# A nanobody interface on a bacterial DUF3795 domain-containing protein

Target sequence: MNYQKMTAPCGLDCFNCQMWLASKDDNLRKTISENYGIPYNMAVCKGCRAHGGQIPFLGMKEPCNVYKCITAKGVEICSDCDEFPCDHLHPYADKAGMVPHNTKVFNLCLIKKMGLESWAEDKAAQVKKTYFGGVFKL

Starting nanobody (VHH) sequence: QVQLVESGGGLVRTGGSLRLSCAASGSDFGLFFEKWYRQAPGLQREWIATIFFGDGVYYASSVEGRFTGSRENEETVYLYLNNLEPEDTAVYYCEVVDFFSFRSYWGQGTQVTVSS

Backbone model:
Amino acid sequence: MNYQKMTAPCGLDCFNCQMWLASKDDNLRKTISENYGIPYNMAVCKGCRAHGGQIPFLGMKEPCNVYKCITAKGVEICSDCDEFPCDHLHPYADKAGMVPHNTKVFNLCLIKKMGLESWAEDKAAQVKKTYFGGVFKL
Amino acid sequence: QVQLVESGGGLVRTGGSLRLSCAASGSDFGLFFEKWYRQAPGLQREWIATIFFGDGVYYASSVEGRFTGSRENEETVYLYLNNLEPEDTAVYYCEVVDFFSFRSYWGQGTQVTVSS
Repeated sequence: MNYQKMTAPCGLDCFNCQMWLASKDDNLRKTISENYGIPYNMAVCKGCRAHGGQIPFLGMKEPCNVYKCITAKGVEICSDCDEFPCDHLHPYADKAGMVPHNTKVFNLCLIKKMGLESWAEDKAAQVKKTYFGGVFKL
Repeated sequence: QVQLVESGGGLVRTGGSLRLSCAASGSDFGLFFEKWYRQAPGLQREWIATIFFGDGVYYASSVEGRFTGSRENEETVYLYLNNLEPEDTAVYYCEVVDFFSFRSYWGQGTQVTVSS
């Protein structure tokens, strides 16, 4: 797995995303297509970077603001930006009300602390499962 | 504990327009896809539109060009029904599908009646 290509600039783990996994599993892809009510050809994702920050299955008309920003600055990931953490990563900056547990800033902090590969292998899946599963215990 | 409320149905003449809304409330949300269905008396529920997080919309061929879906905000989507015909008479339902779990939630429906 190339974690540099499969980690969004904003800290999302595309390599663990159901839409990426659907590109490799036709049964999952059919399930997603049926449950979301989207065409089969839209029930996949190649990762944020491969789509230039403009994710087709989300119906985006342009790249997200984070992708525009890092492209203009020549920065590969927001954790390497001198202004991290900034308002582009604000919990409500990208419709955070629809995703009540924003993992972006936490992942970027983990990446700074542990390094990209250690985070991707040891932590990313746990963070995703905990946030979207709704249960966490210290 | 997600609750959905459809509204905006009513009686309208052929060629008329209505705006339906689907408002979601409750505890924490994941990413949701809002789907619109309709059910005429004695028929099976028919999918008519899906509204995405990024304001993209897919339509069934039966309504494409006449119906327009849009997202107002994180909790509310609209379905604009234009050039209505008597065959559009149905109860219109909103379904919200959680991105992560595939769990779905349904509203009670809103009646649309199109008269000649």

The site on the target combines a helix and loop running from Ile32 to Met42, a stretch from Phe57 to Lys61, and a flank from Asp94 to His101, along with Cys17 to Met19. Numbering is sequential along each chain and follows no antibody scheme.

All structures and binding effects here are computational predictions, not experimental measurements. Each candidate makes one swap in the baseline, the best binder up to that point.

## CDR1 beside the target's Met98 loop

Incorporating G30D is predicted to reduce affinity sharply. The binder's Gly30 only grazes target Met98 and Pro100, and the aspartate version has no reliable pose. A charged side chain may fit poorly by these nonpolar residues, or the loop may need glycine's flexibility.

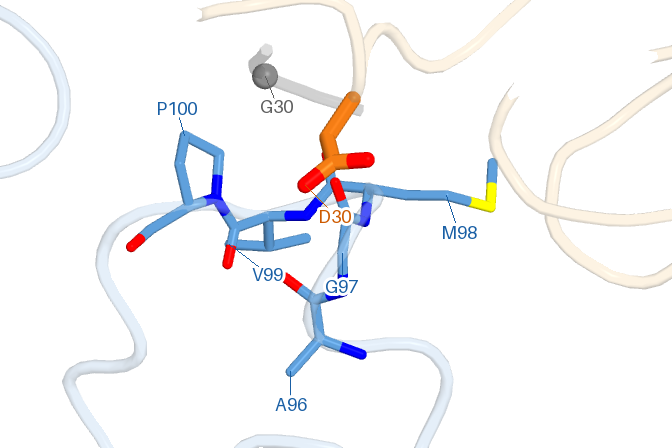
G30D laid onto the baseline pose near target Met98, Val99 and Pro100, with the old side chain gray, the new one orange and target residues blue. Each close-up shows one of several predicted models, with close polar atoms joined by dashes; the text follows the consensus of the predictions, so the two can differ.

Following F29N, the target is expected to be bound far worse than by the baseline. The binder's Phe29 just brushes target Met98, Val99 and Pro100, and the model cannot place the variant with confidence. Such light contact does not explain the loss; the ring may help shape CDR1.

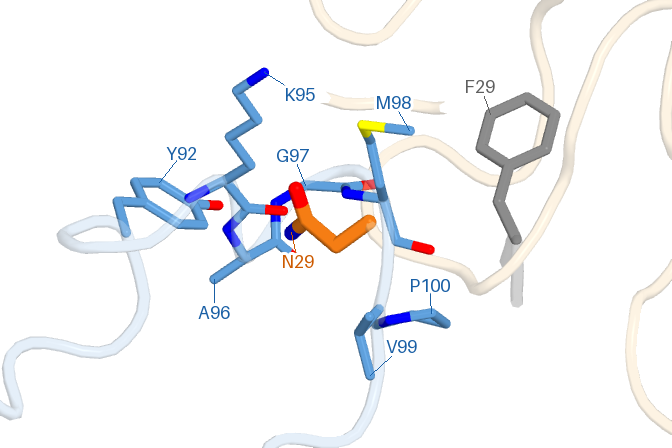
F29N laid onto the baseline pose near target Met98, Val99 and Pro100.

## The patch around the target's Phe57 and Leu58

Per the model, binding after F53M moves neither up nor down to any real degree. In CDR2, Phe53 lies against target Leu58 and Met98, while methionine keeps Leu58 and trades Met98 for Val99. An aromatic ring seems unnecessary here, and the baseline stays.

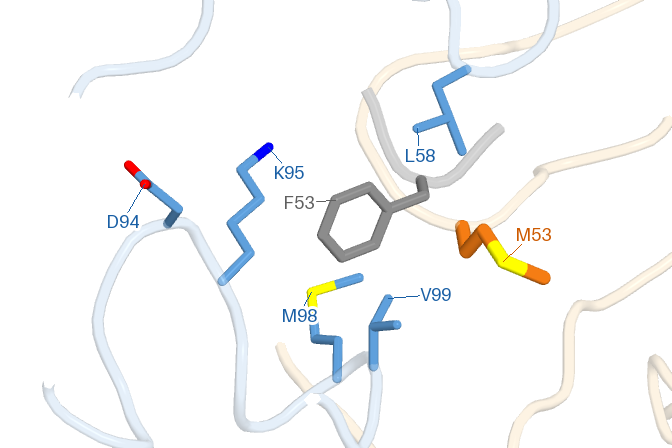
F53M with target Leu58, Met98 and Val99.

Carrying F99L, the binder is severely impaired in predicted binding. Phe99 in CDR3 nestles against target Met19, Tyr36 and Phe57, and its backbone hydrogen-bonds to Gln18 and Tyr36. Leucine yields no trustworthy pose, which suggests that hydrophobicity alone cannot replace a broad, flat ring among these aromatics.

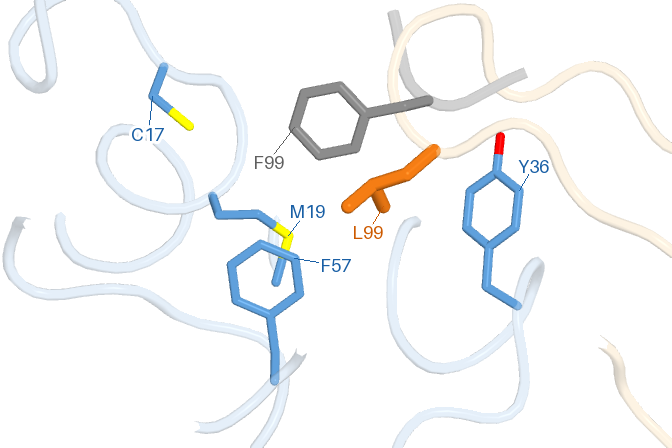
F99L with target Met19, Tyr36 and Phe57.

Relative to the baseline, F52E greatly lowers computed affinity. The binder's Phe52, in CDR2, rests on target Ile38, Phe57 and Leu58. The glutamate variant is not confidently placed, plausibly because a carboxylate would give up water on this oily patch without gaining a charged partner.

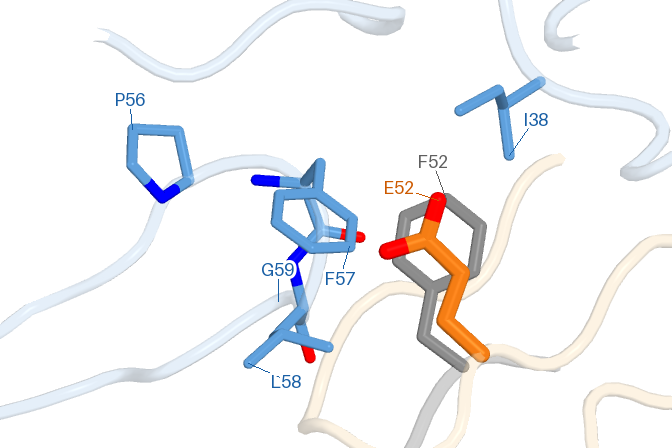
F52E laid onto the baseline pose near target Ile38, Phe57 and Leu58.

If G56P is tested, it is predicted to come out far behind the baseline. Gly56 in CDR2 makes only glancing contact with target Leu58 and Gly59, and proline leaves the pose uncertain. Its ring may forbid a backbone angle that the turn needs.

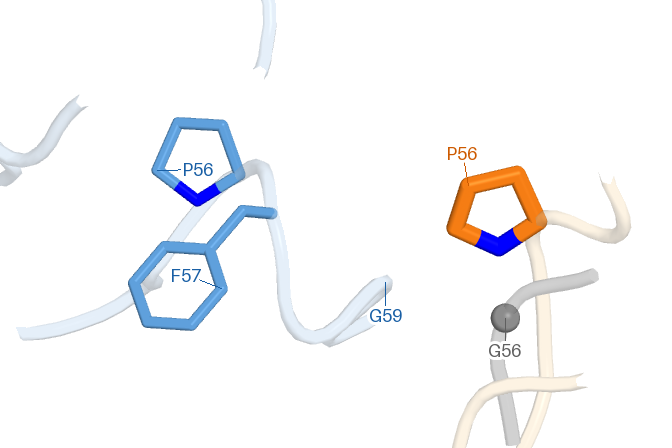
G56P with target Pro56, Phe57 and Gly59.

Incorporating F53D is expected to leave affinity about the same. Aspartate gives up the ring's contacts with target Leu58 and Met98, and instead meets Lys95 in a salt bridge. The binder also loses Gly54's backbone hydrogen bond to Leu58, Phe52's contact with Phe57 and Glu74's with Met98. Gains and losses appear to cancel, and the swap is not kept.

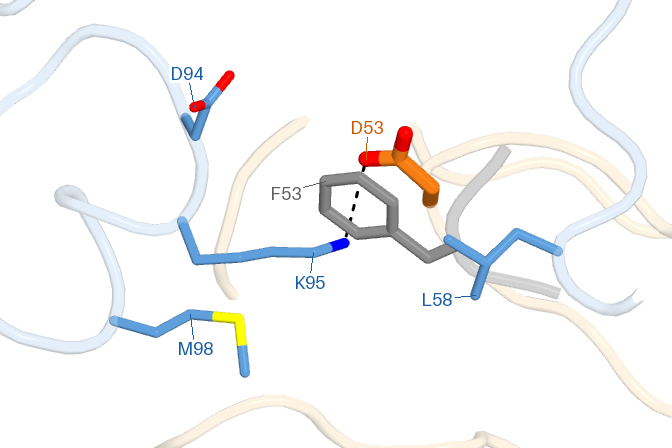
F53D with target Leu58, Lys95 and Met98.

Following F52L, the target is predicted to be bound better than by the baseline. Leucine keeps target Leu58 and adds Gly59, but no longer reaches Ile38 or Phe57. The binder's Leu31 gains contact with Leu58, while its Tyr58 leaves target Met42. A smaller nonpolar side chain may let CDR2 settle more comfortably. F52L joins the baseline.

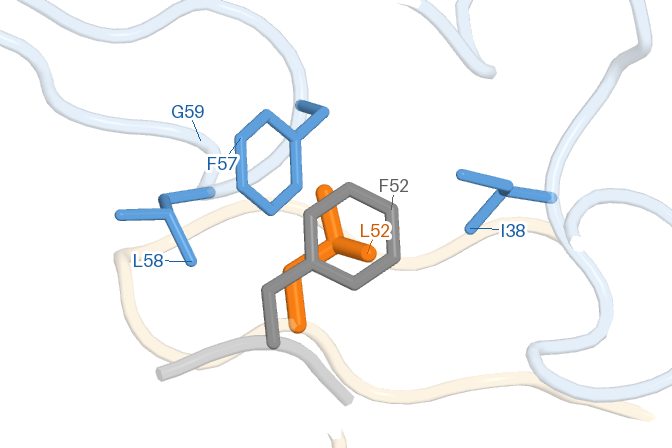
F52L with target Ile38, Phe57, Leu58 and Gly59.

## CDR3 and the far end of CDR2

Per the model, binding after F100E stays roughly level. The binder's Phe100 touches target Pro100 and Phe132, and glutamate retains only Phe132. Elsewhere, binder Lys35 and Phe102 pick up target Gly37 and Thr31 respectively, while binder Leu31 loses Leu58 and Met98. Tolerance of a charge suggests a partly exposed position. Phenylalanine stays.

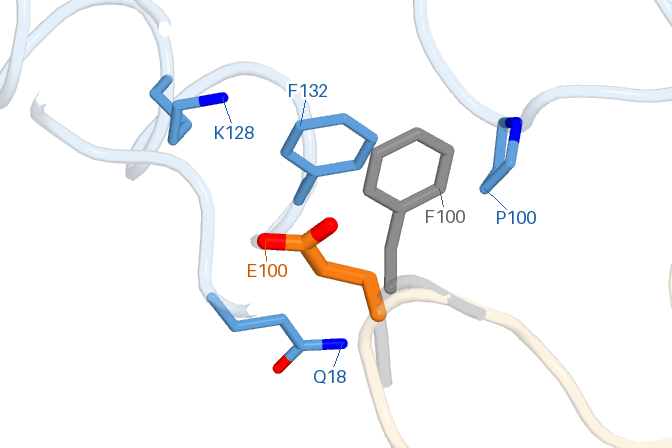
F100E with target Pro100, Lys128 and Phe132.

Carrying Y58N, the binder is expected to bind far more weakly. Its Tyr58 covers target Ile38 and Pro39, and no dependable pose emerges with asparagine. Aromatic rings stack well on proline, and a short amide probably cannot supply that surface.

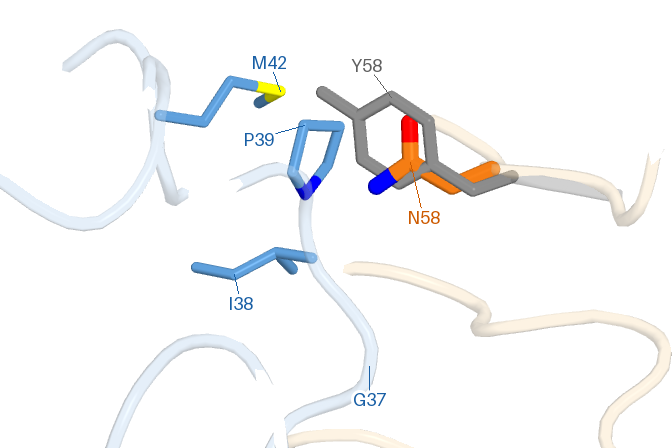
Y58N with target Ile38, Pro39 and Met42.

Against the baseline, F99P lowers predicted affinity steeply. As with leucine, the pose becomes uncertain. Proline removes the ring that sits against target Met19, Tyr36 and Phe57, and it lacks a backbone NH, which may disturb the hydrogen bonding to Gln18 and Tyr36. Both swaps here point to a need for the aromatic ring.

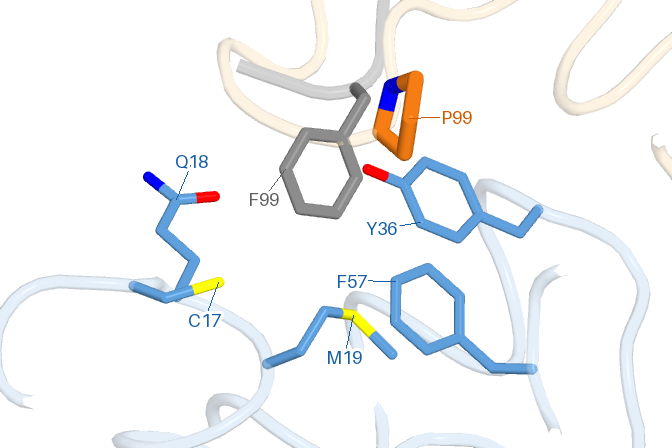
F99P with target Gln18, Met19, Tyr36 and Phe57.

## The CDR2 turn

If F53P is tested, the model expects it to come out ahead of the baseline. Proline keeps target Leu58 and lets go of Met98. The binder's Leu31 shifts from Leu58 and Met98 to Val99, and framework Glu74 forms a salt bridge with target Lys95, though it also nears the like-charged Asp94. Since methionine and aspartate change little here, the gain may come from proline stiffening the turn. The baseline becomes F52L/F53P.

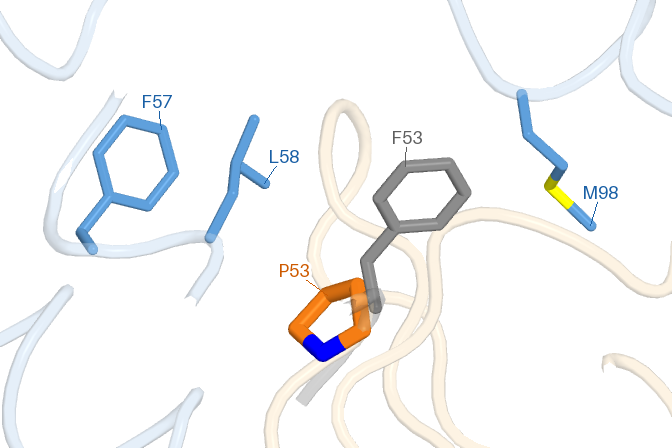
F53P with target Phe57, Leu58 and Met98.

Incorporating G54A is predicted to boost affinity greatly. Alanine preserves glycine's backbone hydrogen bond to target Leu58 and adds contact with Met60. The binder's Phe99 also comes to rest against target Gln18, while its Leu31 and Asp98 lose Val99 and Met98 respectively. The methyl group probably fills a small gap and may steady the backbone. The baseline is now F52L/F53P/G54A.

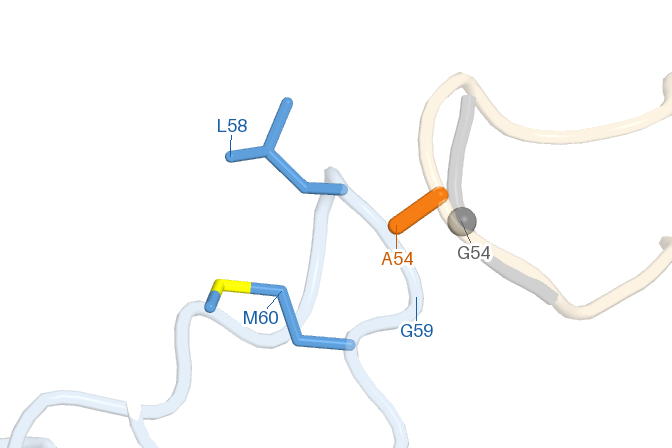
G54A with target Leu58, Gly59 and Met60.

## The target's Glu34–Gly37 and Leu58–Lys61 segments

Following K35I, modelled binding is far worse than the baseline's. Lys35 in CDR1 hydrogen-bonds to the backbone of target Glu34 and Asn35 and lies along Tyr36 and Gly37. Isoleucine keeps only Tyr36; binder Tyr58 also loses target Ile38, though Leu31 regains Leu58. Lysine's amine likely satisfies free carbonyls at the end of the target helix, which a hydrocarbon cannot do.

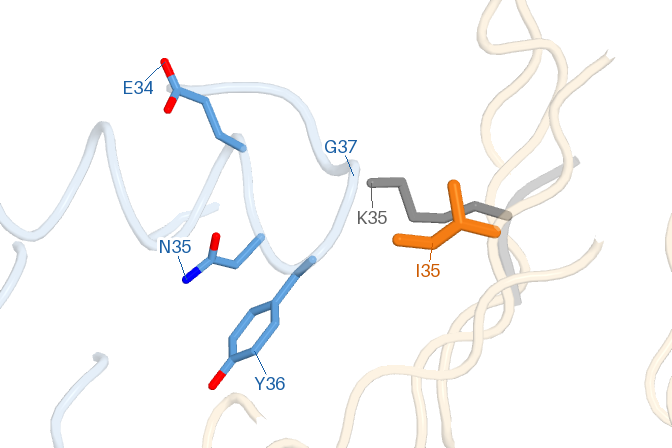
K35I with target Glu34, Asn35, Tyr36 and Gly37.

Per the model, binding after L52V moves downward. Valine holds target Leu58 but not Gly59, and binder Asp55 loses its backbone hydrogen bond to Gly59 and its packing and salt bridge with Lys61. New contacts from binder Ala54 to Gly59 and Phe102 to Gln18 evidently do not compensate. The shorter, beta-branched side chain may seat the turn differently.

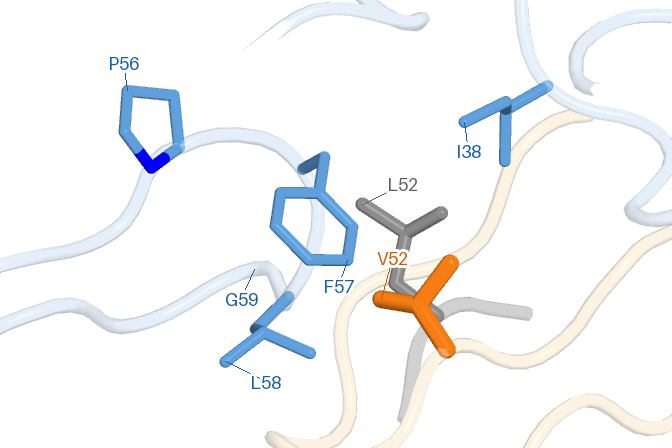
L52V with target Phe57, Leu58 and Gly59.

Carrying L52W, the binder is heavily impaired in computed binding. Leucine fits against target Leu58 and Gly59, whereas tryptophan gives no convincing pose. With leucine already preferred to phenylalanine, the likely problem is excess bulk.

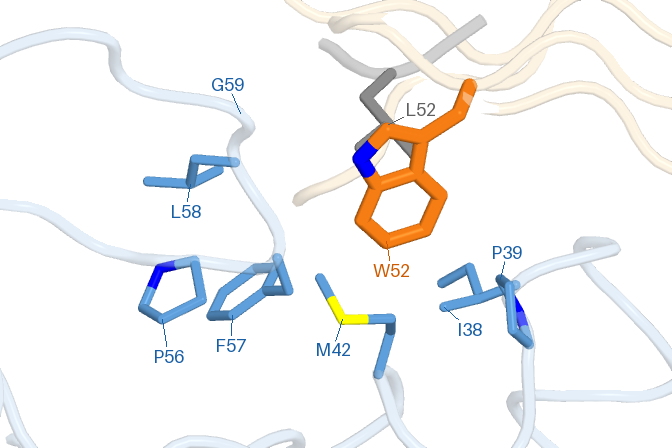
L52W with target Ile38, Phe57, Leu58 and Gly59.

Compared with the baseline, D55Y lowers predicted affinity. Asp55 in CDR2 makes backbone hydrogen bonds with target Leu58 and Gly59 and a salt bridge with Lys61. Tyrosine keeps the Gly59 bond and still leans on Lys61, but the salt bridge and the Leu58 bond disappear, as does binder Phe99's packing against Gln18. A negative charge seems to suit this spot better than a ring.

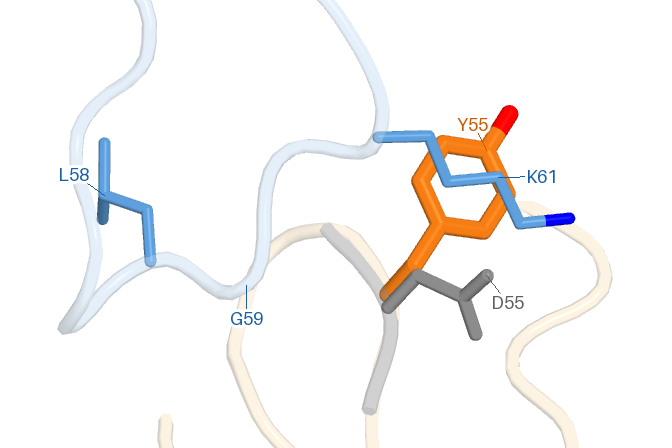
D55Y with target Leu58, Gly59 and Lys61.

## What the target wants from a binder

The best design is F52L/F53P/G54A. It is predicted to bind far better than the starting nanobody, and its modelled interface is confident.

Final sequence: QVQLVESGGGLVRTGGSLRLSCAASGSDFGLFFEKWYRQAPGLQREWIATILPADGVYYASSVEGRFTGSRENEETVYLYLNNLEPEDTAVYYCEVVDFFSFRSYWGQGTQVTVSS

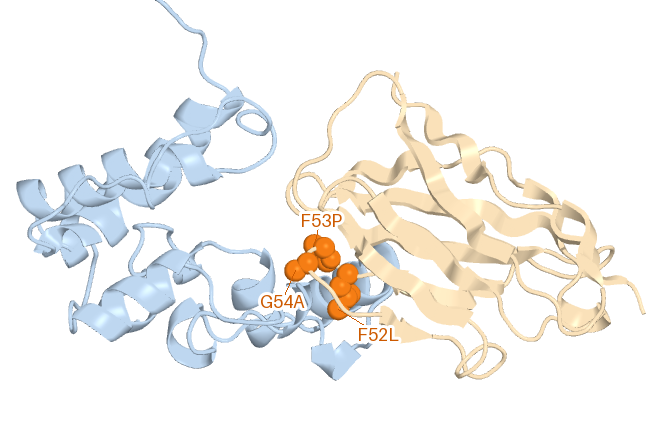
The final complex, with the target pale blue, the binder pale orange and the side chains at 52, 53 and 54 as orange spheres.

The predictions favor a compact CDR2 turn that pairs its backbone with target Leu58 and Gly59. That means a medium-sized nonpolar leucine at binder position 52, proline at 53, alanine at 54 against target Met60, and aspartate at 55 facing target Lys61.

They also favor keeping the binder's aromatic Phe99 against target Met19, Tyr36 and Phe57, its Tyr58 over Ile38 and Pro39, and its Lys35 donating hydrogen bonds to the backbone of Glu34 and Asn35. Binder Phe33, Thr50, Val97 and Phe102 also line the target's Asn35–Ile38 stretch, but no candidate tests them.

In the model, binder positions 53 and 100 are the forgiving ones, each accepting an acidic residue. The swaps to avoid are those that put charge, extra bulk or a shorter side chain at 52, remove the rings at 58 or 99, or remove the charges at 35 or 55. Phe29, Gly30 and Gly56 also seem best left alone, since even light contact with the target does not make a position safe to change.